# Substitutions in a minibinder against a RelE/ParE family toxin

The target was a bacterial RelE/ParE family toxin from a type II toxin-antitoxin system.

Target sequence: MTYRLEFTARSKAQLGKLPKNAQVRLAERIAALADDPRPPGSRKIKGHSDCYRIRWGDYRIVYTIVDKDLVVLVVCAGHRREVYERLASMEPTIRQLRREELD

Starting binder sequence: QEELRRLHREAVRKFLIFLASNFDDDFFSFFSEDSLSSLSLRSFVSFFRILYRIWVSNGEFKNEKDKRKFKEVLEPVQRFVRSPLRRRRRR

Backbone model:
């Protein structure tokens, strides 16, 4: 089963602001999510519907999984100190985007 | 199978040459041909396309020629791989 990988415009912008080595390493890990959206290095985020994070160094990617549509949606990226605040502020947006993928 | 492996290794080599020619070499000292060739072809193509989307979205390519040269790295192999980044119609 192969998941489709999607990005919010915000997540692409946030990724582009990271150091280039982090962008490349995180892109590698994101690519692997298509074949396994919950790999050993991922962690489910408490309090968010099917939100997970993967990391490289001090940097994180947060994504949500819509299993019925076989979609992984990357929702935000950033330094470990900032990314969870970004996720919290995006919860209404994530719920709306998940509904749109289900349609 | 052997031909596809060869094409994969060639694409990895072209990718690394592109990086060394267009970005700071210290920037990509962490990658080796063996590391990227150990990915499945599908994973490598997905990885490459993710970088392309990020870098296009953020204006990282200085001109159309460099953008085309980067994209052409995948030309020999991309027809053998379904893209997980392909958008489905939303209707």
């Amino acid at each position: 089963m192969t998941y489709r990988l999607e990005f919010t415009a915000r997540s692409k912008a946030q990724l582009g602001k990271l150091p280039k080595n982090a962008q490349v390493r995180l892109a590698e890990r994101i690519a692997a999510l298509a074949d396994d959206p919950r790999p050993p290095g991922s962690r489910k985020i408490k309090g968010h519907s099917d939100c997970y994070r993967i990391r490289w160094g001090d940097y994180r990617i947060v994504y949500t999984i819509v299993d019925k549509d076989l979609v992984v949606l990357v929702v935000c990226a950033g330094h470990r100190r900032e990314v969870y605040e970004r996720l919290a502020s995006m919860e209404p947006t994530i719920r709306q985007l998940r509904r749109e993928e289900l349609d | 199978q052997e031909e596809l492996r060869r094409l994969h290794r060639e694409a990895v080599r072209k990718f690394l040459i592109f990086l060394a020619s267009n970005f700071d070499d210290d920037f990509f000292s962490f990658f080796s041909e063996d590391s990227l060739s150990s990915l499945s072809l599908r994973s490598f193509v997905s990885f490459f396309r993710i970088l392309y989307r990020i870098w296009v979205s953020n204006g990282e390519f200085k001109n159309e020629k460099d953008k085309r040269k980067f994209k052409e790295v995948l030309e020999p192999v991309q027809r053998f791989v379904r893209s997980p980044l392909r958008r489905r119609r939303r209707r």

Every structure and binding outcome described here was computed, not measured.

## Round 1: Ile54Ala

Predicted affinity fell sharply when the starting binder received Ile54Ala. Ile54, in the binder's third helix, had packed against target Leu15. Alanine still reached that leucine, but a lone methyl group buries much less hydrophobic surface, which probably explains the loss.

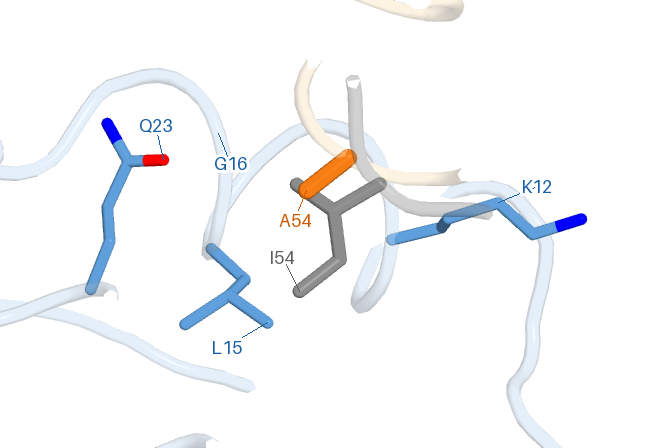
Ile54Ala, with the old side chain in gray, the new one in orange, and target Lys12, Leu15, Gly16 and Gln23 in blue. Throughout, dashed lines are the polar contacts of just the one model drawn; the text goes by what most predictions agree on, which may be fewer bonds.

## Round 2: Phe28Trp

Phe28Trp scored about level with the starting design, which remained the current lead. Neither aromatic residue made a lasting target contact from this loop position, so the larger ring had little to add. A backbone hydrogen bond from binder Phe30 to target Arg25 disappeared without evident cost.

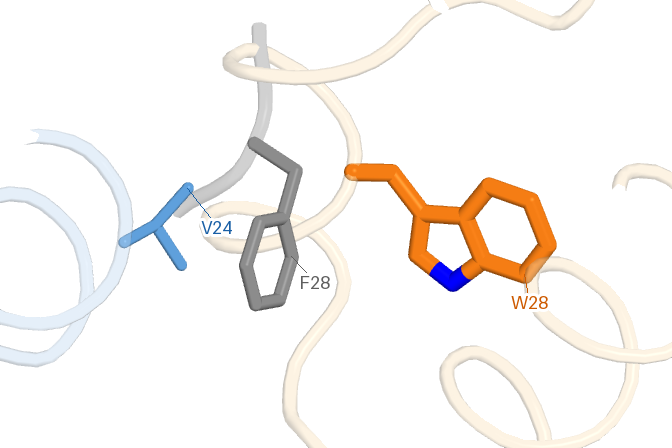
Phe28Trp shown with target Val24.

## Round 3: Arg42Ser and Leu85Val

Together, Arg42Ser and Leu85Val left predicted affinity essentially unchanged. Arg42, in helix 3, had only grazed target Thr2 and Asp35, and serine made no stable contact. Binder position 85 stayed disengaged with either side chain, so little was given up.

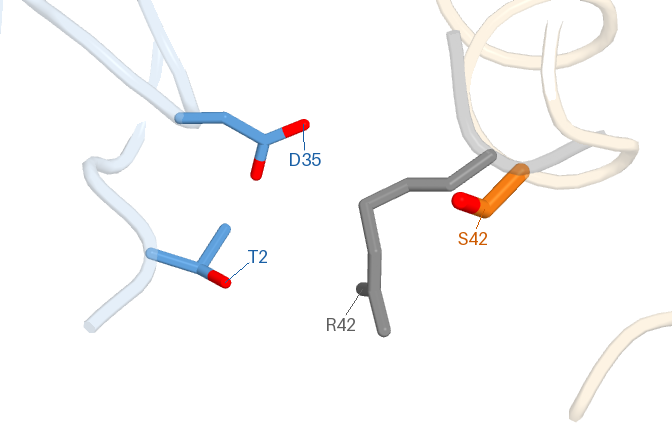
Arg42Ser shown with target Thr2 and Asp35.

## Round 4: Phe47Tyr and Asn58Lys

The variant carrying Phe47Tyr and Asn58Lys was predicted to bind far more weakly. In helix 3 of the current lead, Phe47 lay against target Val24, Ala27 and Glu28, while Asn58 hydrogen-bonded to the backbone of target Lys12. The variant could not be placed reliably, leaving its contacts unknown. A partly buried hydroxyl or a positive charge beside that lysine could each have hurt.

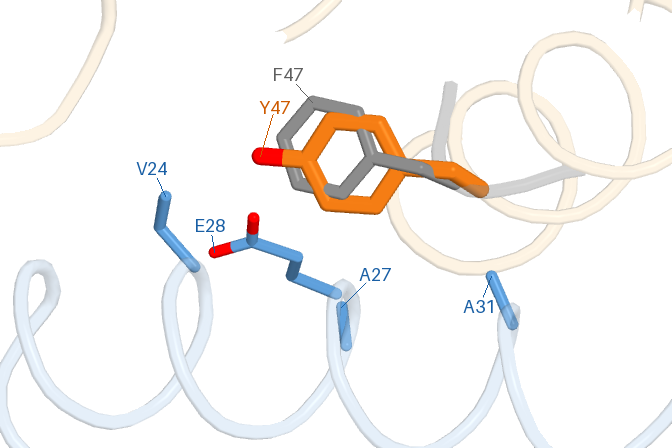
Phe47Tyr shown with target Val24, Ala27, Glu28 and Ala31.

## Round 5: Arg88Glu

Reversing a charge with Arg88Glu made no real difference to predicted binding. In the binder's C-terminal tail, Arg88 had sat near the like charge of target Arg4, whereas glutamate formed a salt bridge with target Lys12. That looked favorable, but binder Arg86 then approached target Arg4, possibly recreating the repulsion.

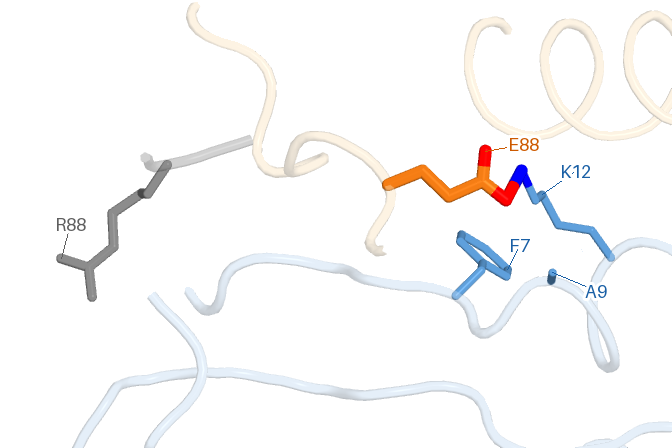
Arg88Glu, with the old binder overlaid on the new pose, beside target Phe7, Ala9 and Lys12.

## Round 6: Pro84Leu

With Pro84Leu, the binder scored on a par with the current lead. Replacing proline frees the backbone, but neither residue held a contact with the target from this part of the tail.

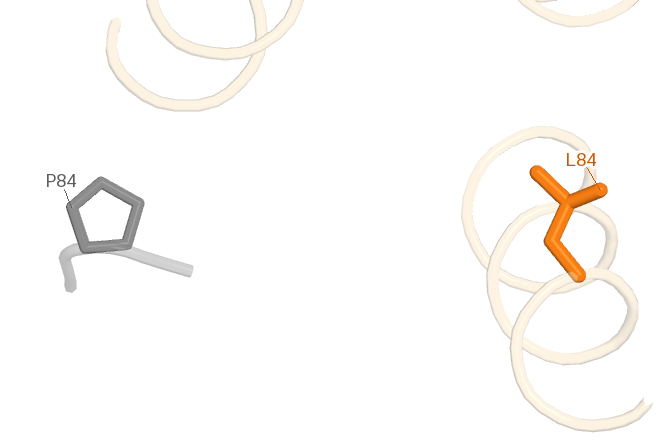
Pro84Leu, with the old binder overlaid on the new pose and no target residue near enough to draw.

## Round 7: Phe23Leu and Leu51His

Combining Phe23Leu with Leu51His sent predicted affinity steeply down. Loop residue Phe23 had only brushed target Lys20, while Leu51 in helix 3 covered target Val24 and Ala27. Polar histidine is plausibly a poor match for that hydrophobic patch. However, no trustworthy bound arrangement emerged, and neither substitution was tested alone.

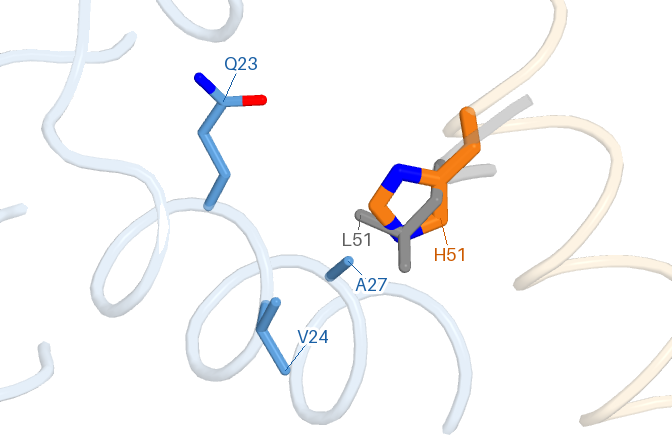
Leu51His shown with target Gln23, Val24 and Ala27.

## Round 8: Leu85Met

Leu85Met was predicted to bind about as tightly as the current lead. Like leucine and valine before it, methionine found no consistent partner on the target, suggesting that this tail side chain contributed little.

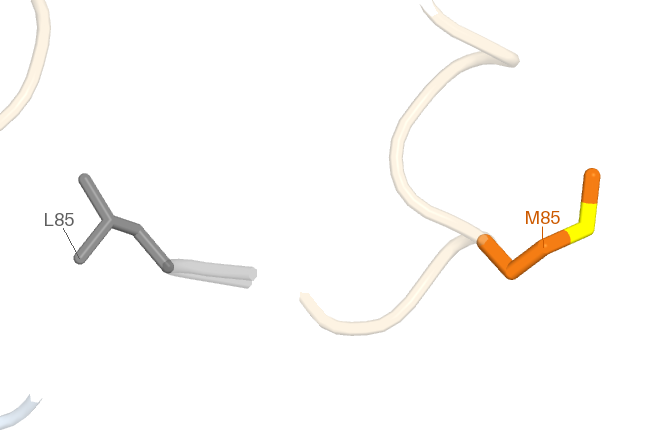
Leu85Met, with the old binder superimposed on the new pose and no target residue in drawing range.

## Round 9: Phe27Leu and Arg53Ser

Predicted affinity held steady with Phe27Leu and Arg53Ser. The binder's loop residue 27 shifted its packing from target Lys20 to Asn21. In helix 3, Arg53 had skimmed target Leu5, Glu6, Phe7 and Lys12, and serine instead hydrogen-bonded to that lysine. The new contacts may have roughly replaced the old.

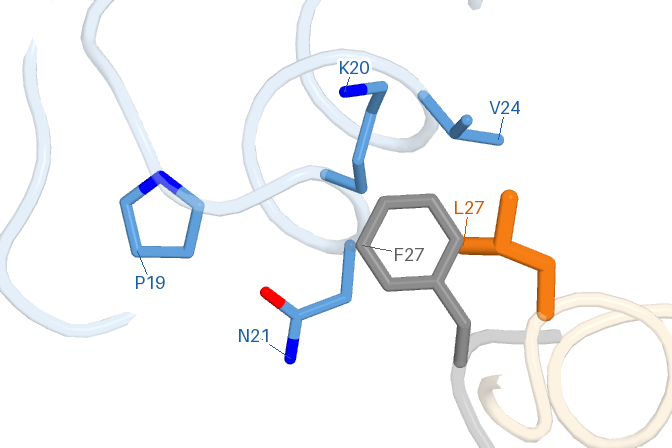
Phe27Leu shown with target Pro19, Lys20, Asn21 and Val24.

## Round 10: Phe47Leu and Ile54Ser

The pairing of Phe47Leu and Ile54Ser scored far below the current lead. Leu47 kept contact with target Ala27 but exchanged Val24 and Glu28 for Leu5, Phe7 and Ala31. Ser54 lost target Leu15 and hydrogen-bonded to target Gln23 and the Gly16 backbone. Those bonds may not have made up for the hydrophobic packing, consistent with round 1, although Leu47 could also have contributed.

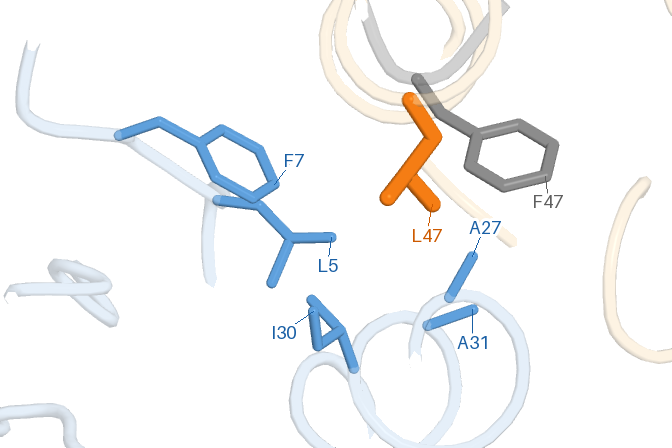
Phe47Leu, with the old binder overlaid on the new pose, among target Leu5, Phe7, Ala27, Ile30 and Ala31.

## Round 11: Arg86Asn and Arg87Tyr

Introducing Arg86Asn and Arg87Tyr had no appreciable effect on predicted binding. Of these tail arginines, only Arg87 had reached the target, making glancing contact with Glu6. Neither replacement engaged it, so both charges appeared dispensable.

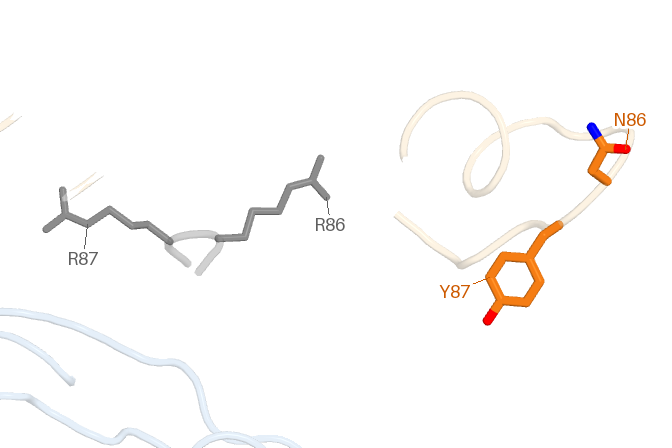
Arg86Asn and Arg87Tyr, with the old binder overlaid on the new pose and no target residue close enough to show.

## Round 12: Phe47Met

Predicted affinity rose with Phe47Met, and this variant became the current lead. Methionine retained target Ala27 and Glu28 but gave up Val24, which binder Phe15 in helix 1 now contacted. Binder Phe31 also reached target Asn21, and binder Leu39 reached target Glu28. A flexible hydrophobic chain in place of a rigid ring may have let these other residues settle against the target helix.

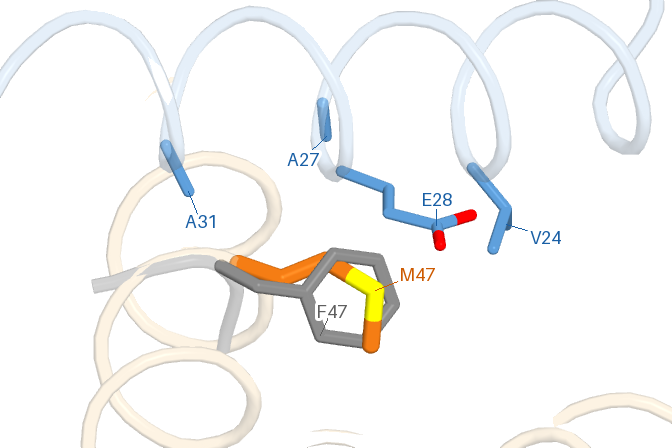
Phe47Met shown with target Val24, Ala27, Glu28 and Ala31.

## Round 13: Asp25Glu and Ser46Arg

Adding Asp25Glu and Ser46Arg gave a design predicted to bind more tightly, and both joined Met47 in the current lead. Loop residue Asp25 had hydrogen-bonded to the backbone of target Lys20. The longer glutamate bonded to the backbones of both Lys20 and Asn21 and rested against Pro19 and Lys20.

In helix 3, Ser46 had touched only target Ala31, whereas arginine extended over Ala34 as well and formed a salt bridge with Asp35. Binder Leu19 also gained contact with target Val24. Extra reach plausibly helped at either site, but their contributions could not be separated.

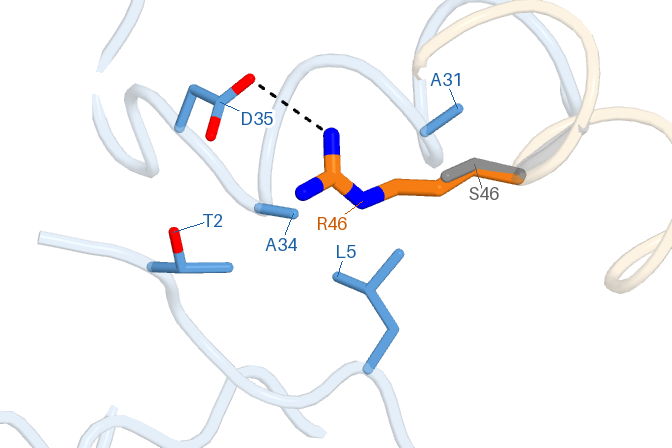
Ser46Arg shown with target Thr2, Leu5, Ala31, Ala34 and Asp35.

## Round 14: Gln1Ser

Gln1Ser scored much the same as the current lead and was not kept. The binder's first residue had no persistent target contact before or after.

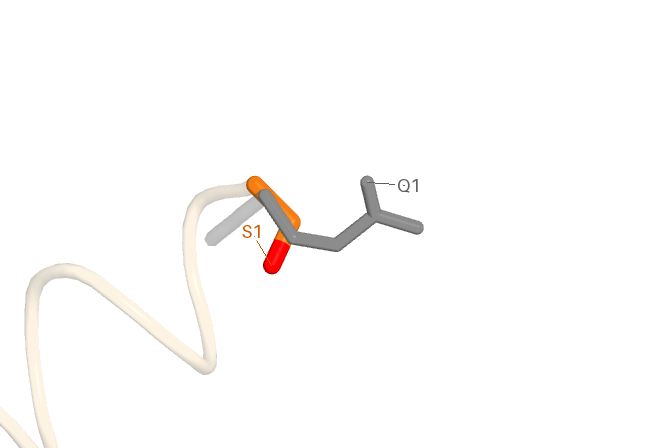
Gln1Ser, with no target residue near enough to draw.

## Round 15: Leu39Met

Leu39Met left predicted affinity about where it was and was not carried forward. Both side chains leaned on target Glu28 from a binder loop, so these similarly sized hydrophobic residues seemed interchangeable.

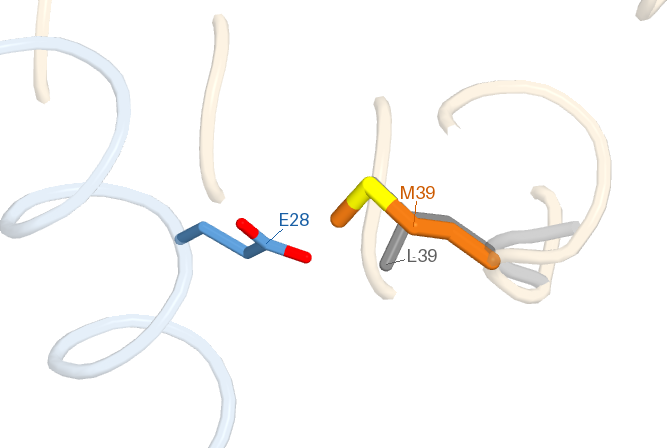
Leu39Met shown with target Glu28.

## Round 16: Phe23Ala and Arg46Asn

With Phe23Ala and Arg46Asn, the binder was predicted to bind more weakly. Alanine lost the packing that Phe23 now made against target Lys20. Asn46 scarcely reached target Ala31 and lost both Ala34 and the Asp35 salt bridge. Binder Arg42 paired with Asp35 instead, but hydrogen bonds from binder Glu25 and Arg53 to the backbones of target Asn21 and Leu5, respectively, disappeared. Either shortened side chain could have caused the decline.

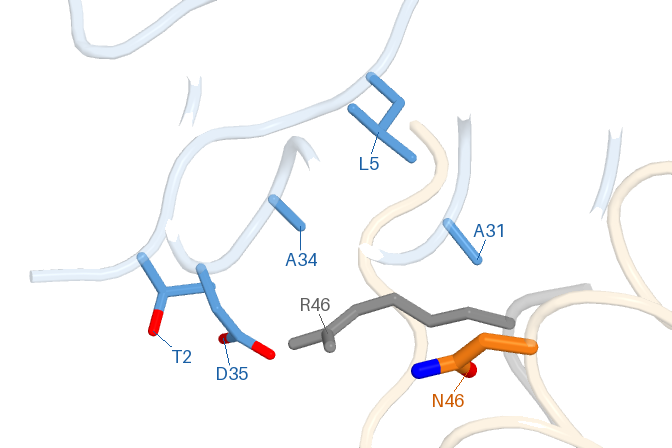
Arg46Asn shown with target Thr2, Leu5, Ala31, Ala34 and Asp35.

## Round 17: Arg46Asn and Met47Phe

Arg46Asn combined with Met47Phe scored far below the current lead. Asn46 again lacked the salt bridge and only grazed target Ala31 and Ala34. Phe47 reclaimed target Val24, while binder Phe15 and Leu19 lost it. This fit the idea from round 12 that the ring kept helix 1 away, though both substitutions may have contributed.

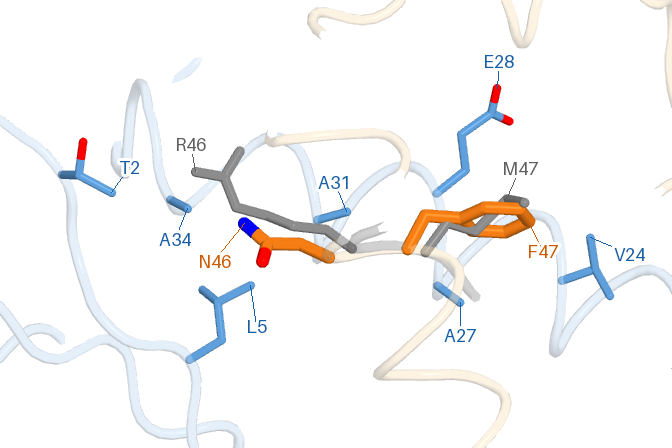
Met47Phe and Arg46Asn shown with target residues including Val24, Ala27, Glu28, Ala31 and Ala34.

## Round 18: Glu25Asp and Leu39Asn

Predicted affinity fell with Glu25Asp and Leu39Asn. The shorter aspartate kept none of glutamate's contacts with target Pro19, Lys20 and Asn21. Asn39 replaced packing against target Glu28 with a hydrogen bond, which may be worth little where water competes. Either loop substitution could account for the drop.

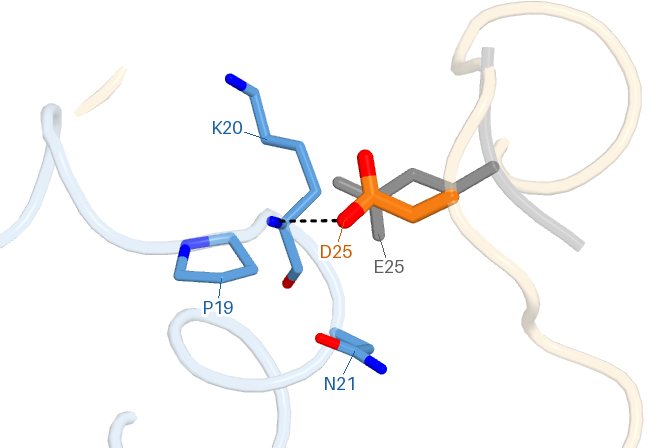
Glu25Asp shown with target Pro19, Lys20 and Asn21.

## Round 19: Ser57Glu

Ser57Glu roughly matched the current lead in predicted affinity and was not adopted. Glutamate preserved this helix 3 position's packing against target Lys12 and added a salt bridge to it. The cost of stripping water from both charges may have offset their attraction.

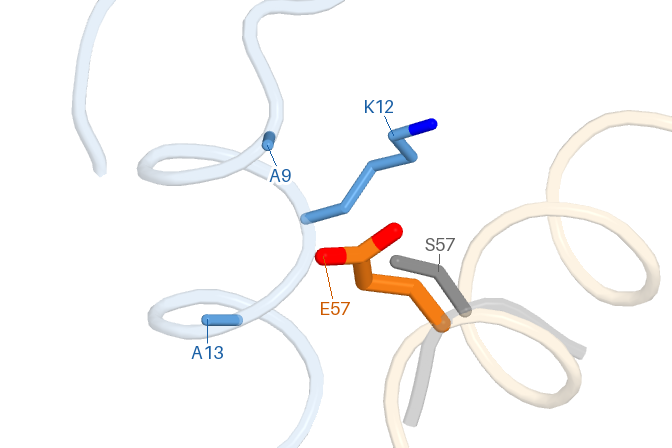
Ser57Glu shown with target Ala9, Lys12 and Ala13.

## The final design

The best design came from round 13 and carried Asp25Glu, Ser46Arg and Phe47Met. It scored far above the starting binder, and its interface was predicted with confidence.

Final binder sequence: QEELRRLHREAVRKFLIFLASNFDEDFFSFFSEDSLSSLSLRSFVRMFRILYRIWVSNGEFKNEKDKRKFKEVLEPVQRFVRSPLRRRRRR

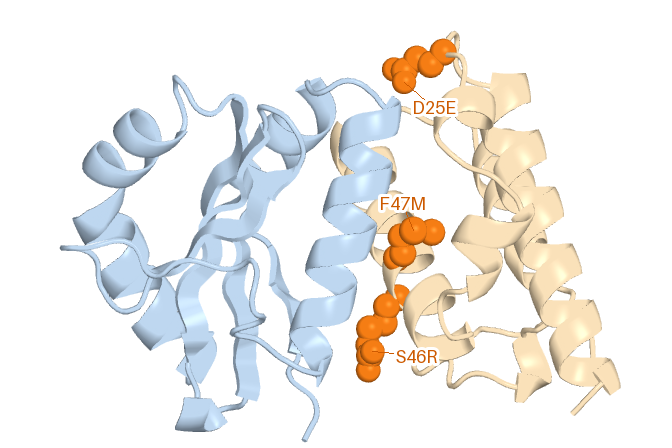
The whole final complex, with the target in pale blue, the binder in pale orange, and side chains that differ from the start as orange spheres.

## What this target wants from a binder

The predictions favored a hydrophobic face on binder helix 3. Met47, Ile50, Leu51 and Ile54 together covered target Phe7, Leu15, Val24, Ala27, Ile30 and Ala31. Single substitutions gave the clearest evidence: flexible methionine outscored phenylalanine at 47, and isoleucine far outscored alanine at 54. Binder Phe15, Leu19 and Phe31 added packing around target Val24.

Around that core, the favored design used long polar side chains. Binder Glu25 reached the backbone of target Lys20 and Asn21, and binder Arg46 reached target Asp35, although neither position was ever changed alone. Binder Trp55, Asn58 and Glu60 made polar contacts with target Gln23, Lys12 and Lys20, respectively, in both the starting and final designs.

The predictions argued against shrinking binder residue 54 or restoring a ring at 47. Paired substitutions also cautioned, less conclusively, against histidine at 51, lysine at 58 and shorter side chains at 25 or 46. Substitutions at the binder's N-terminus and in its tail brought no predicted gain, and neither did new salt bridges to target Lys12.